Reading a nanobody interface with a Nocardia DUF4440 protein

One aspartate on the target serves as a meeting point for a tryptophan, a phenylalanine and a lysine of the starting nanobody. The target is a DUF4440 domain-containing protein from Nocardia. Nobody has measured binding here: every structure and outcome is a computed prediction.

Target sequence: METQGFIDEIIDFHVAVTELFAGTAPDRAGAVDALLDRFDPEFTMITPVGGVLTKAGLRNLFQDGFGKTPDLVIDITEIVPIATTATSGLVRYAEFQRAGTDAILRRSTAYFVRAEGRVLWRHLHETFADS

Starting nanobody: QVQLQESGGGLVQAGGSLRLSCAASGRRLGRYNMGWFRQAPGTEREFVAAINWFLGIEYYADSVKGRFTISIDKAKNTVYLQMNSLKPEDTAVYYCAALYFLGDEVLVDYWGQGTQVTVSS

Computed backbone of the complex, before any changes:
């Protein structure tokens, strides 16, 4: 049950973020806030090029990216729980992104925490995986 | 390896418009922001605008916001800079760039050769 909650969040987050970038969410400000609420206040991310983003940086990304990629498709595969407890989870997965003729494959390691019954993204590290 | 070739520079009167093009070729264009820098004589190259190739997110220097628009035509592998309400201060060599952001820094992997834009009074 605990492990499945982390797996479900990986899938559910990528559905929500696809709707945000594709512009199919009904309320821009609401969609950005809802997406950000999935993240721990101390969230950090290492991007595929080695940059560091915080939760504030994610807000800017979601605000600026709303509706910019109407044909975005994201497929999540290769989900492998690495280490889990009742309140935390380290999970890796693959993320295939396609928009028009462009495609990107990333492999990601996500660290989750549980707070007050909610699964929150605490840290994310991604690499480019396409050759 | 990414190759970038600018075109569309020239002489234009103040208040006028000009559209720059950057033809991109190479592998993994979707990993980059594509953008424009400019350099006036005696100055360093300065960031003008960039667009995330994959996500379409646009970035602008404050000095050009509202006047310049960056866009991509993915079918032609071409990035455009539409420059409106041009001022003499916009006179520079404009360089296409394939770049990424690393914290506060803008890091450029590939440059074009540059195209001259001259805005006359």
């Amino acid at each position: 049950m605990e492990t499945q909650g982390f797996i479900d969040e990986i899938i559910d987050f990528h559905v929500a973020v696809t709707e945000l970038f594709a512009g199919t969410a009904p309320d821009r400000a609401g969609a950005v806030d809802a997406l950000l609420d999935r993240f721990d206040p101390e969230f950090t991310m290492i991007t595929p090029v080695g940059g560091v983003l915080t939760k504030a940086g994610l807000r800017n990304l979601f605000q600026d990216g709303f509706g910019k990629t109407p044909d975005l498709v994201i497929d999540i595969t290769e989900i492998v729980p690495i280490a889990t407890t009742a309140t935390s989870g380290l999970v890796r997965y693959a993320e295939f992104q396609r928009a028009g003729t462009d495609a990107i494959l990333r492999r990601s390691t996500a660290y989750f925490v549980r707070a007050e019954g909610r699964v929150l993204w605490r840290h994310l590290h991604e690499t480019f995986a396409d050759s | 390896q990414v190759q970038l070739q600018e075109s569309g520079g020239g002489l234009v009167q103040a208040g006028g418009s000009l559209r720059l093009s950057c033809a991109a070729s190479g592998r993994r264009l979707g990993r980059y922001n594509m953008g424009w820098f400019r350099q006036a004589p005696g100055t360093e190259r300065e960031f003008v605008a960039a667009i995330n190739w994959f996500l379409g997110i646009e970035y602008y220097a404050d000095s050009v916001k509202g006047r310049f628009t960056i866009s991509i035509d993915k079918a032609k592998n071409t990035v455009y800079l539409q420059m409106n309400s041009l001022k003499p201060e916009d006179t520079a060599v404009y360089y296409c760039a394939a770049l990424y952001f690393l914290g506060d820094e803008v890091l450029v992997d590939y440059w074009g050769q540059g195209t001259q834009v001259t805005v006359s009074s």

Numbering runs sequentially along each chain, without an antibody scheme. Mutations always belong to the binder, and each candidate is made from and compared with the baseline, the best design so far.

1. Q: Binder Phe54, in CDR2, lies against target Leu72, Gln97, Arg98, Ala99, Asp102 and Ile104, while Gly103, in CDR3, grazes target Gly51. Would p.Phe54Ile with p.Gly103Ser be a gain or a loss for binding?
A: A large predicted loss. Ile54 keeps only target Asp102 from that set and adds a backbone hydrogen bond to target Thr69. Ser103 hydrogen-bonds to the backbone of target Val52. Isoleucine probably cannot cover the surface the ring covers, though the serine may share the blame.

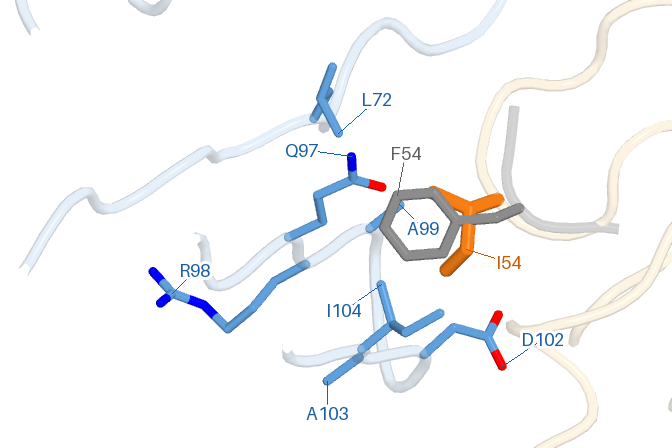
Position 54 in p.Phe54Ile, with the old side chain gray, the new one orange, and target residues including Gln97, Asp102 and Ile104 blue. Throughout, dashed lines are the polar contacts of just the one model drawn; the text counts only contacts that most of the models share.

2. Q: Near the Phe54 contacts, binder Ile57 rests on target Leu61, Asp64 and Gly65. Does p.Phe54His with p.Ile57Asn undermine what the baseline already does well?
A: Yes, severely, in the prediction. His54 hydrogen-bonds to target Gln97 and Asp102 but leaves Leu72 and Ala99, and Asn57 trades packing for a hydrogen bond to the backbone of target Leu61. Target Asp102 also loses its hydrogen bond with binder Trp53 and its salt bridge with binder Lys74. The new polar contacts apparently fail to repay these losses.

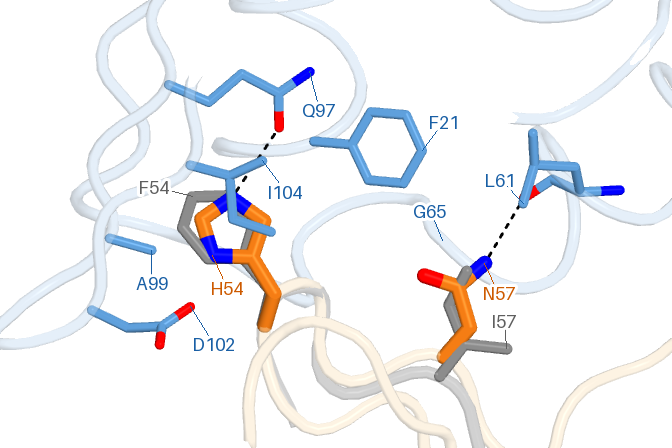
Mutations p.Phe54His and p.Ile57Asn, with target residues including Leu61, Gln97 and Asp102.

3. Q: Binder Ile57 covers target Leu61, Asp64 and Gly65, and its neighbor Glu58 forms a salt bridge with target Lys68. How does binding shift, if at all, with p.Ile57Tyr and p.Glu58Tyr?
A: Predicted binding shifts far downward. The candidate cannot be placed reliably on the target, so its contacts are unknown. Added bulk and the lost negative charge are both plausible causes.

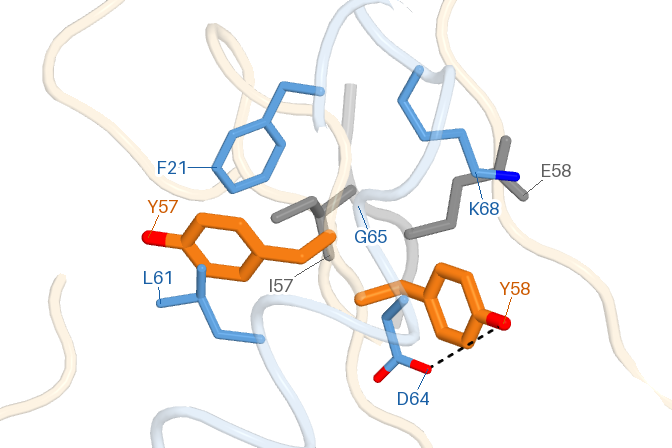
Mutations p.Ile57Tyr and p.Glu58Tyr, with target Phe21, Leu61, Asp64, Gly65 and Lys68.

4. Q: In CDR1, Arg27 hydrogen-bonds to the backbone of target Ser131, while Arg31 leans on target Phe128 and pairs with target Asp130. Is p.Arg27His with p.Arg31Tyr likely to harm binding?
A: Yes, harm is predicted. His27 has no lasting contact, and Tyr31 meets target Ile104 and Phe128 without the salt bridge. Binder Arg28 takes over target Asp130, but removing positive charge near this acidic end of the target may still be costly.

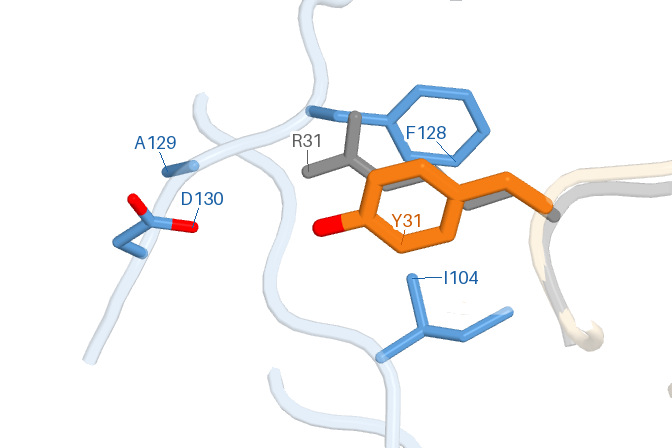
Mutation p.Arg31Tyr, with target Ile104, Phe128, Ala129 and Asp130.

5. Q: Binder Met34, in CDR1, makes no regular contact with the target, and Tyr100, in CDR3, sits against target Val49. What is the likely effect of p.Met34Ile with p.Tyr100His?
A: A gain in predicted binding, and both mutations enter the baseline. Ile34 still stays off the target and His100 still meets target Val49. The contacts do not explain the gain, and neither mutation can take sole credit.

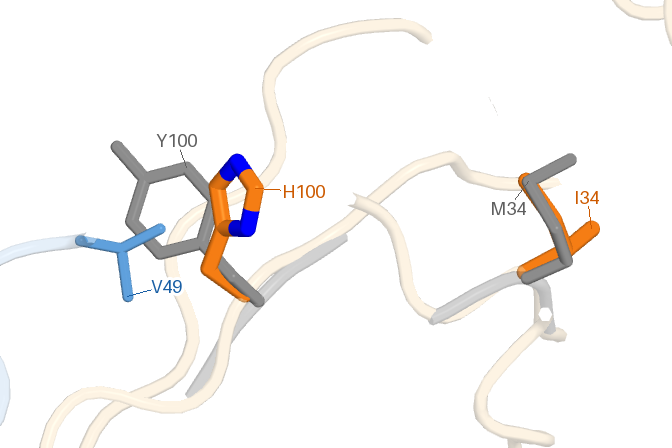
Mutations p.Tyr100His and p.Met34Ile, with target Val49.

6. Q: Binder Gly30, in CDR1, only brushes target Ile104. Does the p.Gly30Ala candidate outperform the baseline at binding?
A: Yes, it is predicted to, and it becomes the baseline. Ala30 settles against target Asp102 and Ile104. Its methyl group probably fills a small gap beside the surface that binder Phe54 uses, and replacing a flexible glycine may also steady the loop.

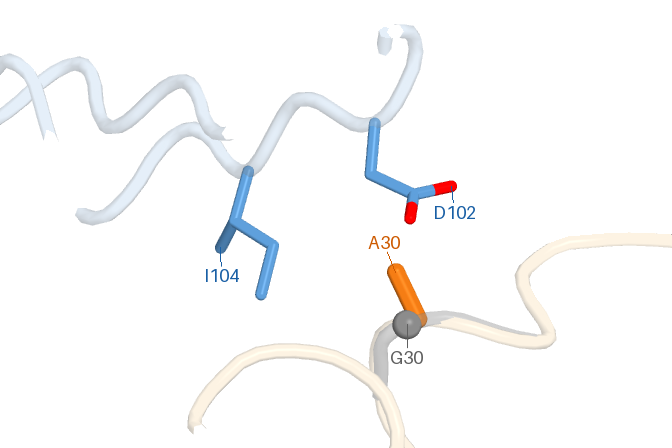
Mutation p.Gly30Ala, with target Asp102 and Ile104.

7. Q: In CDR3, Leu102 rests on target Val49, while Val106 has no consistent target partner. Would p.Leu102Ile with p.Val106Ile be a gain or a loss?
A: Neither one, as modelled, so the baseline stays. Ile102 skims target Val49, Gly50 and Gly51, and Ile106 remains unengaged. Close packing by binder residue 102 seems to matter little.

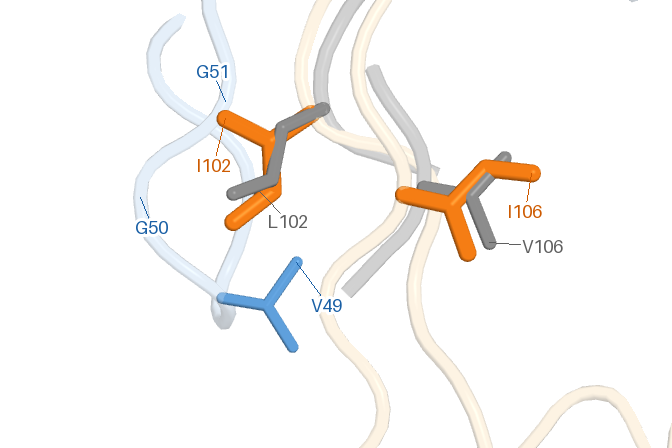
Mutations p.Leu102Ile and p.Val106Ile, with target Val49, Gly50 and Gly51.

8. Q: In the present baseline, the steady contact of binder Arg31 is with target Phe128. Does p.Arg31Ser undermine what the baseline does well?
A: Yes, it greatly undermines predicted binding. Ser31 still touches target Phe128, so the contacts alone do not account for the drop. Arginine's length, or its positive charge near target Asp130, may be what serine cannot supply.

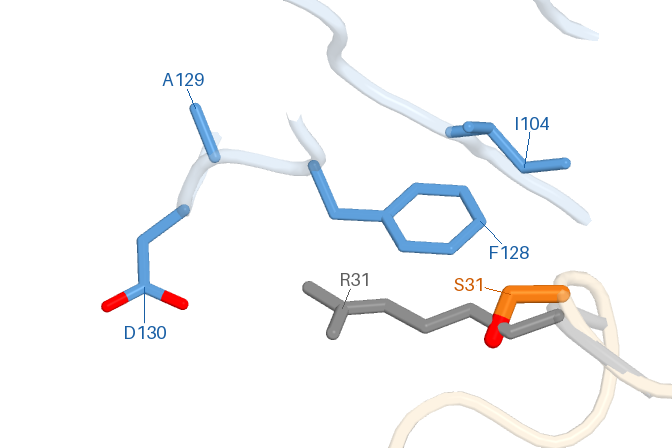
Mutation p.Arg31Ser, with target Ile104, Phe128, Ala129 and Asp130.

9. Q: Binder Phe101, in CDR3, makes only glancing contact with target Val49. Can we tell how binding shifts, if at all, with p.Phe101Leu?
A: Computed binding hardly shifts, and the baseline is kept. Leu101 has no stable target contact, while binder Ile57 picks up target Lys68. A ring so lightly engaged presumably has little to lose.

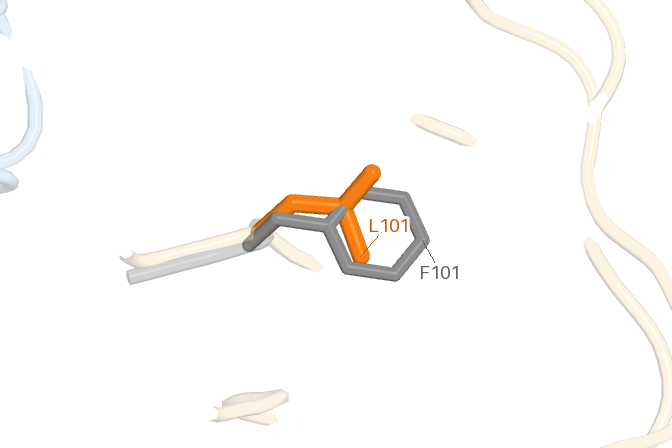
Mutation p.Phe101Leu, with no target residue near enough to draw.

10. Q: Return to binder Leu102, which lies on target Val49. Is p.Leu102Ile alone likely to be harmful?
A: No, it is predicted to be neutral, and it is not carried forward. Ile102 sits against target Val49 and Gly51. The two isomers probably offer this patch much the same nonpolar surface.

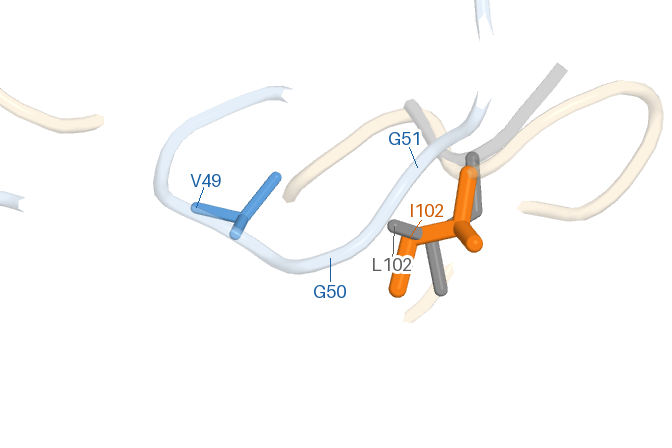
Mutation p.Leu102Ile, with target Val49, Gly50 and Gly51.

11. Q: Binder Leu102 contacts target Val49, whereas Asp109, further along CDR3, has no regular target partner. What is the likely effect of p.Leu102Ile with p.Asp109Glu?
A: No real change in expected binding, so the baseline holds. Ile102 just reaches target Val49 and Gly51, and Glu109 finds no steady partner. Lengthening an unengaged acid seems to give the target nothing new.

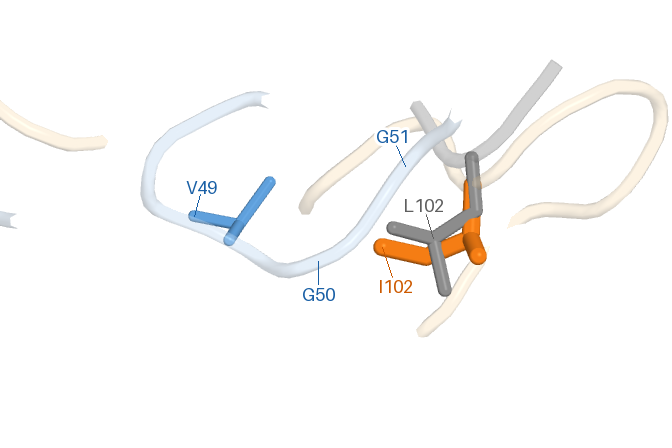
The p.Leu102Ile mutation of this pair, with target Val49, Gly50 and Gly51.

12. Q: Binder Phe54 still occupies its patch around target Gln97, Asp102 and Ile104, and Ile57 now rests on target Asp64 and Gly65. Does the candidate with p.Phe54Pro and p.Ile57Leu outperform the baseline?
A: No, it is predicted to underperform by a wide margin. No trustworthy arrangement of the complex emerges. Proline removes the aromatic ring and restricts the backbone, which makes it a reasonable suspect, but the leucine is not tested separately.

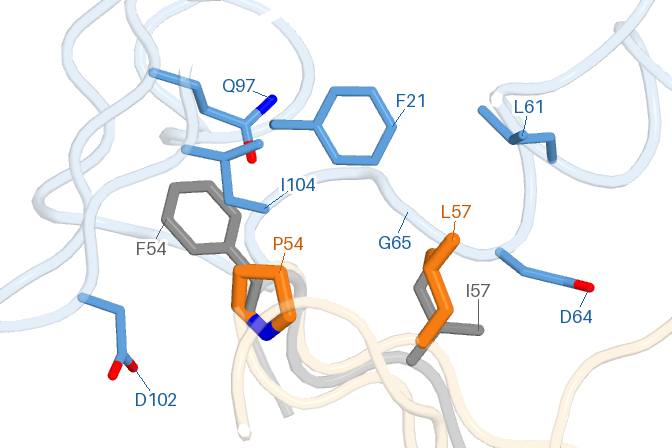
Mutations p.Phe54Pro and p.Ile57Leu, with target residues including Asp64, Gly65, Gln97 and Ile104.

13. Q: Binder Arg31 lies against target Phe128, and binder Leu102 against target Val49. Would p.Arg31Asp with p.Leu102Ile be a gain or a loss?
A: A large loss in modelled binding. Asp31 keeps target Phe128, Ile102 grazes target Val49 through Gly51, and binder Arg27 gains a salt bridge with target Asp130. Since p.Leu102Ile is neutral alone, position 31 is the probable cause: a short acid replaces a long base near an acidic target residue.

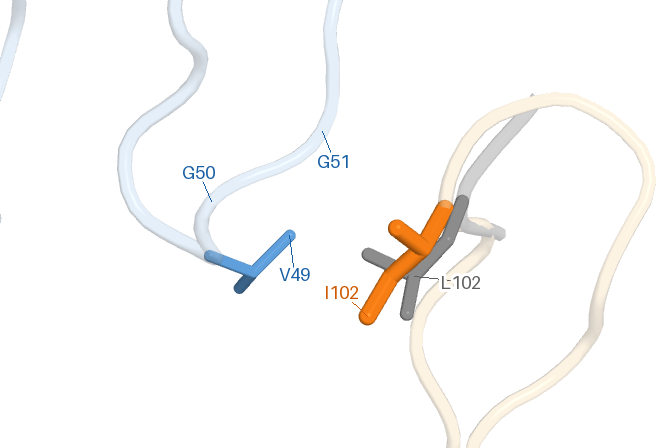
The p.Leu102Ile mutation of this candidate, with target Val49, Gly50 and Gly51.

14. Q: Binder Arg31 has target Phe128 as its partner, and Gly56, in CDR2, brushes target Lys68. Does p.Arg31Asn with p.Gly56Gln undermine the baseline?
A: Yes, predicted binding falls. Asn31 and Gln56 retain those same contacts, and binder Arg28 comes against target Asp130, so the contacts offer no clear reason. The result fits a preference for arginine at 31, although the glutamine's share is unknown.

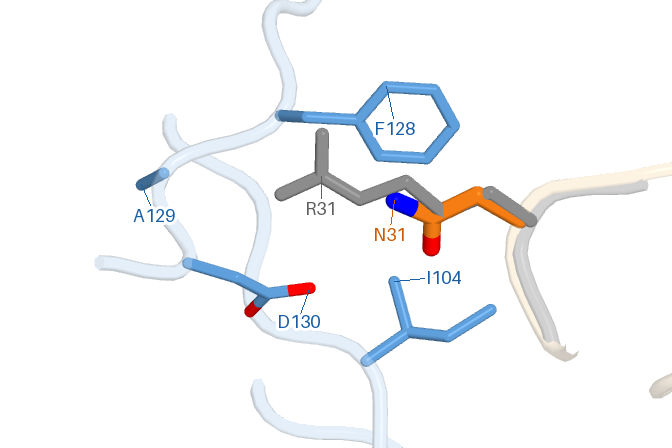
Mutation p.Arg31Asn, with target Ile104, Phe128, Ala129 and Asp130.

15. Q: Binder Leu102 presents a nonpolar side chain to target Val49. How does binding shift, if at all, with p.Leu102Glu?
A: It does not shift appreciably in the prediction, and the baseline stands. Glu102 lies against target Gly51 instead. Tolerance of a charge suggests a position at the rim of the interface, open to water.

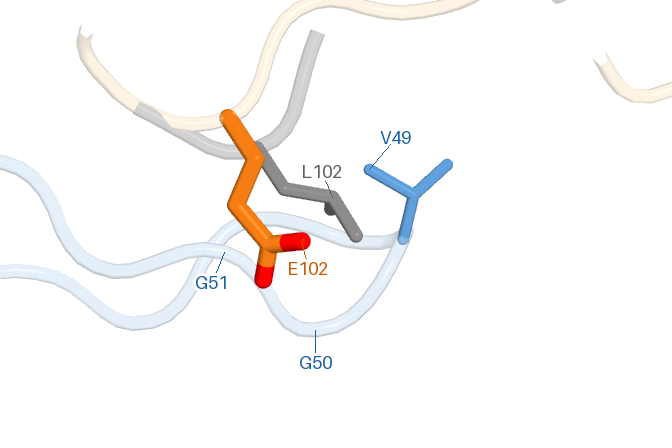
Mutation p.Leu102Glu, with target Val49, Gly50 and Gly51.

16. Q: Binder Arg31 meets target Phe128, while binder Phe54 spans target Leu72, Gln97 through Ala99, Asp102 and Ile104. Is p.Arg31Leu with p.Phe54Gly likely to be harmful?
A: Yes, it is predicted to be very harmful. The binder's placement becomes too uncertain to read contacts from. Glycine removes the ring entirely and leucine lacks arginine's charge, so either or both could be responsible.

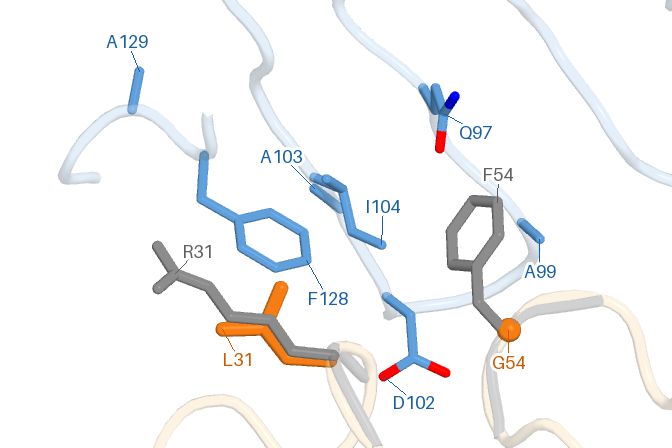
Mutations p.Phe54Gly and p.Arg31Leu laid onto the baseline's pose, with target residues including Gln97, Asp102, Ile104 and Phe128.

17. Q: Binder Glu58 forms a salt bridge with target Lys68, and Leu107, in CDR3, has no lasting target contact. What is the likely effect of p.Glu58Asp with p.Leu107Arg?
A: A predicted gain in binding, and both mutations are kept. Asp58 preserves the salt bridge, Arg107 lightly touches target Val49, and binder Ile57 gains contact with target Lys68. The shorter acid may draw that lysine toward CDR2, but the two mutations' contributions cannot be separated.

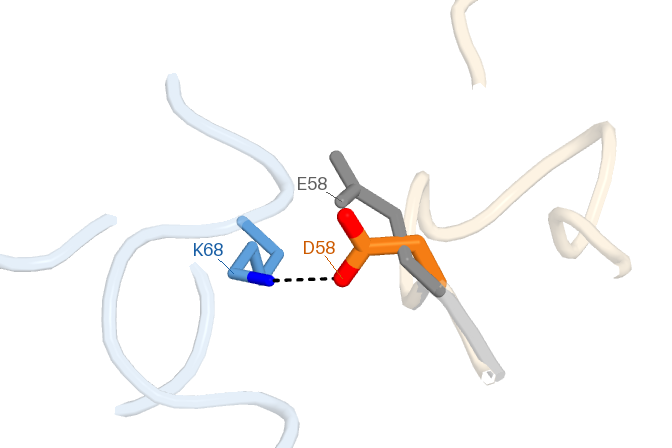
Mutation p.Glu58Asp, with target Lys68.

The best design overall is candidate 17, which carries p.Gly30Ala, p.Met34Ile, p.Glu58Asp, p.Tyr100His and p.Leu107Arg. Its predicted binding is far better than that of the starting nanobody, and its interface is modelled with confidence.

Final sequence: QVQLQESGGGLVQAGGSLRLSCAASGRRLARYNIGWFRQAPGTEREFVAAINWFLGIDYYADSVKGRFTISIDKAKNTVYLQMNSLKPEDTAVYYCAALHFLGDEVRVDYWGQGTQVTVSS

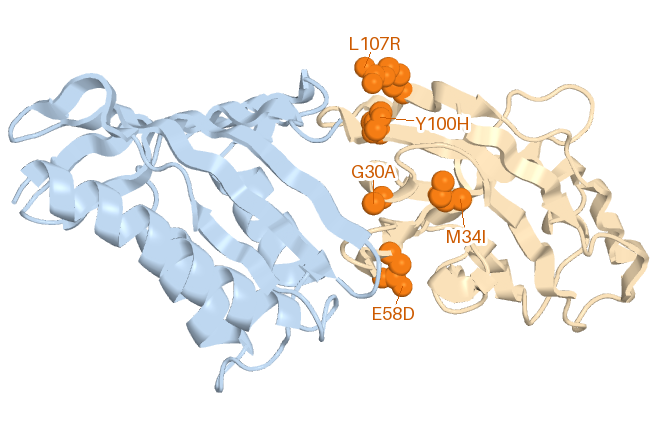
The whole final complex, with the target pale blue, the binder pale orange and the side chains that differ from the start as orange spheres.

What does this target want from a binder? The predictions favor an interface carried by CDR1 and CDR2. They favor phenylalanine at binder position 54, spread across target Leu72, Gln97 through Ala99, Asp102 and Ile104, with a small alanine at 30 sharing that surface. Binder Trp53 and framework Lys74 supply polar partners for target Asp102, though neither is varied here. At binder position 31 they favor the long, positive arginine, which in the final design lies on target Phe128 and pairs with target Asp130.

On the evidence of paired mutations only, they also favor a nonpolar isoleucine at binder position 57 and an acid at 58 facing target Lys68. Binder Ile34 with His100, and Asp58 with Arg107, are supported as pairs. CDR3 positions 101, 102, 106 and 109 accept the substitutions tried without predicted benefit. The changes to avoid are those found in the candidates that fare worse: replacing binder Arg31, giving up the Phe54 ring even for new hydrogen bonds, and putting tyrosines at both 57 and 58.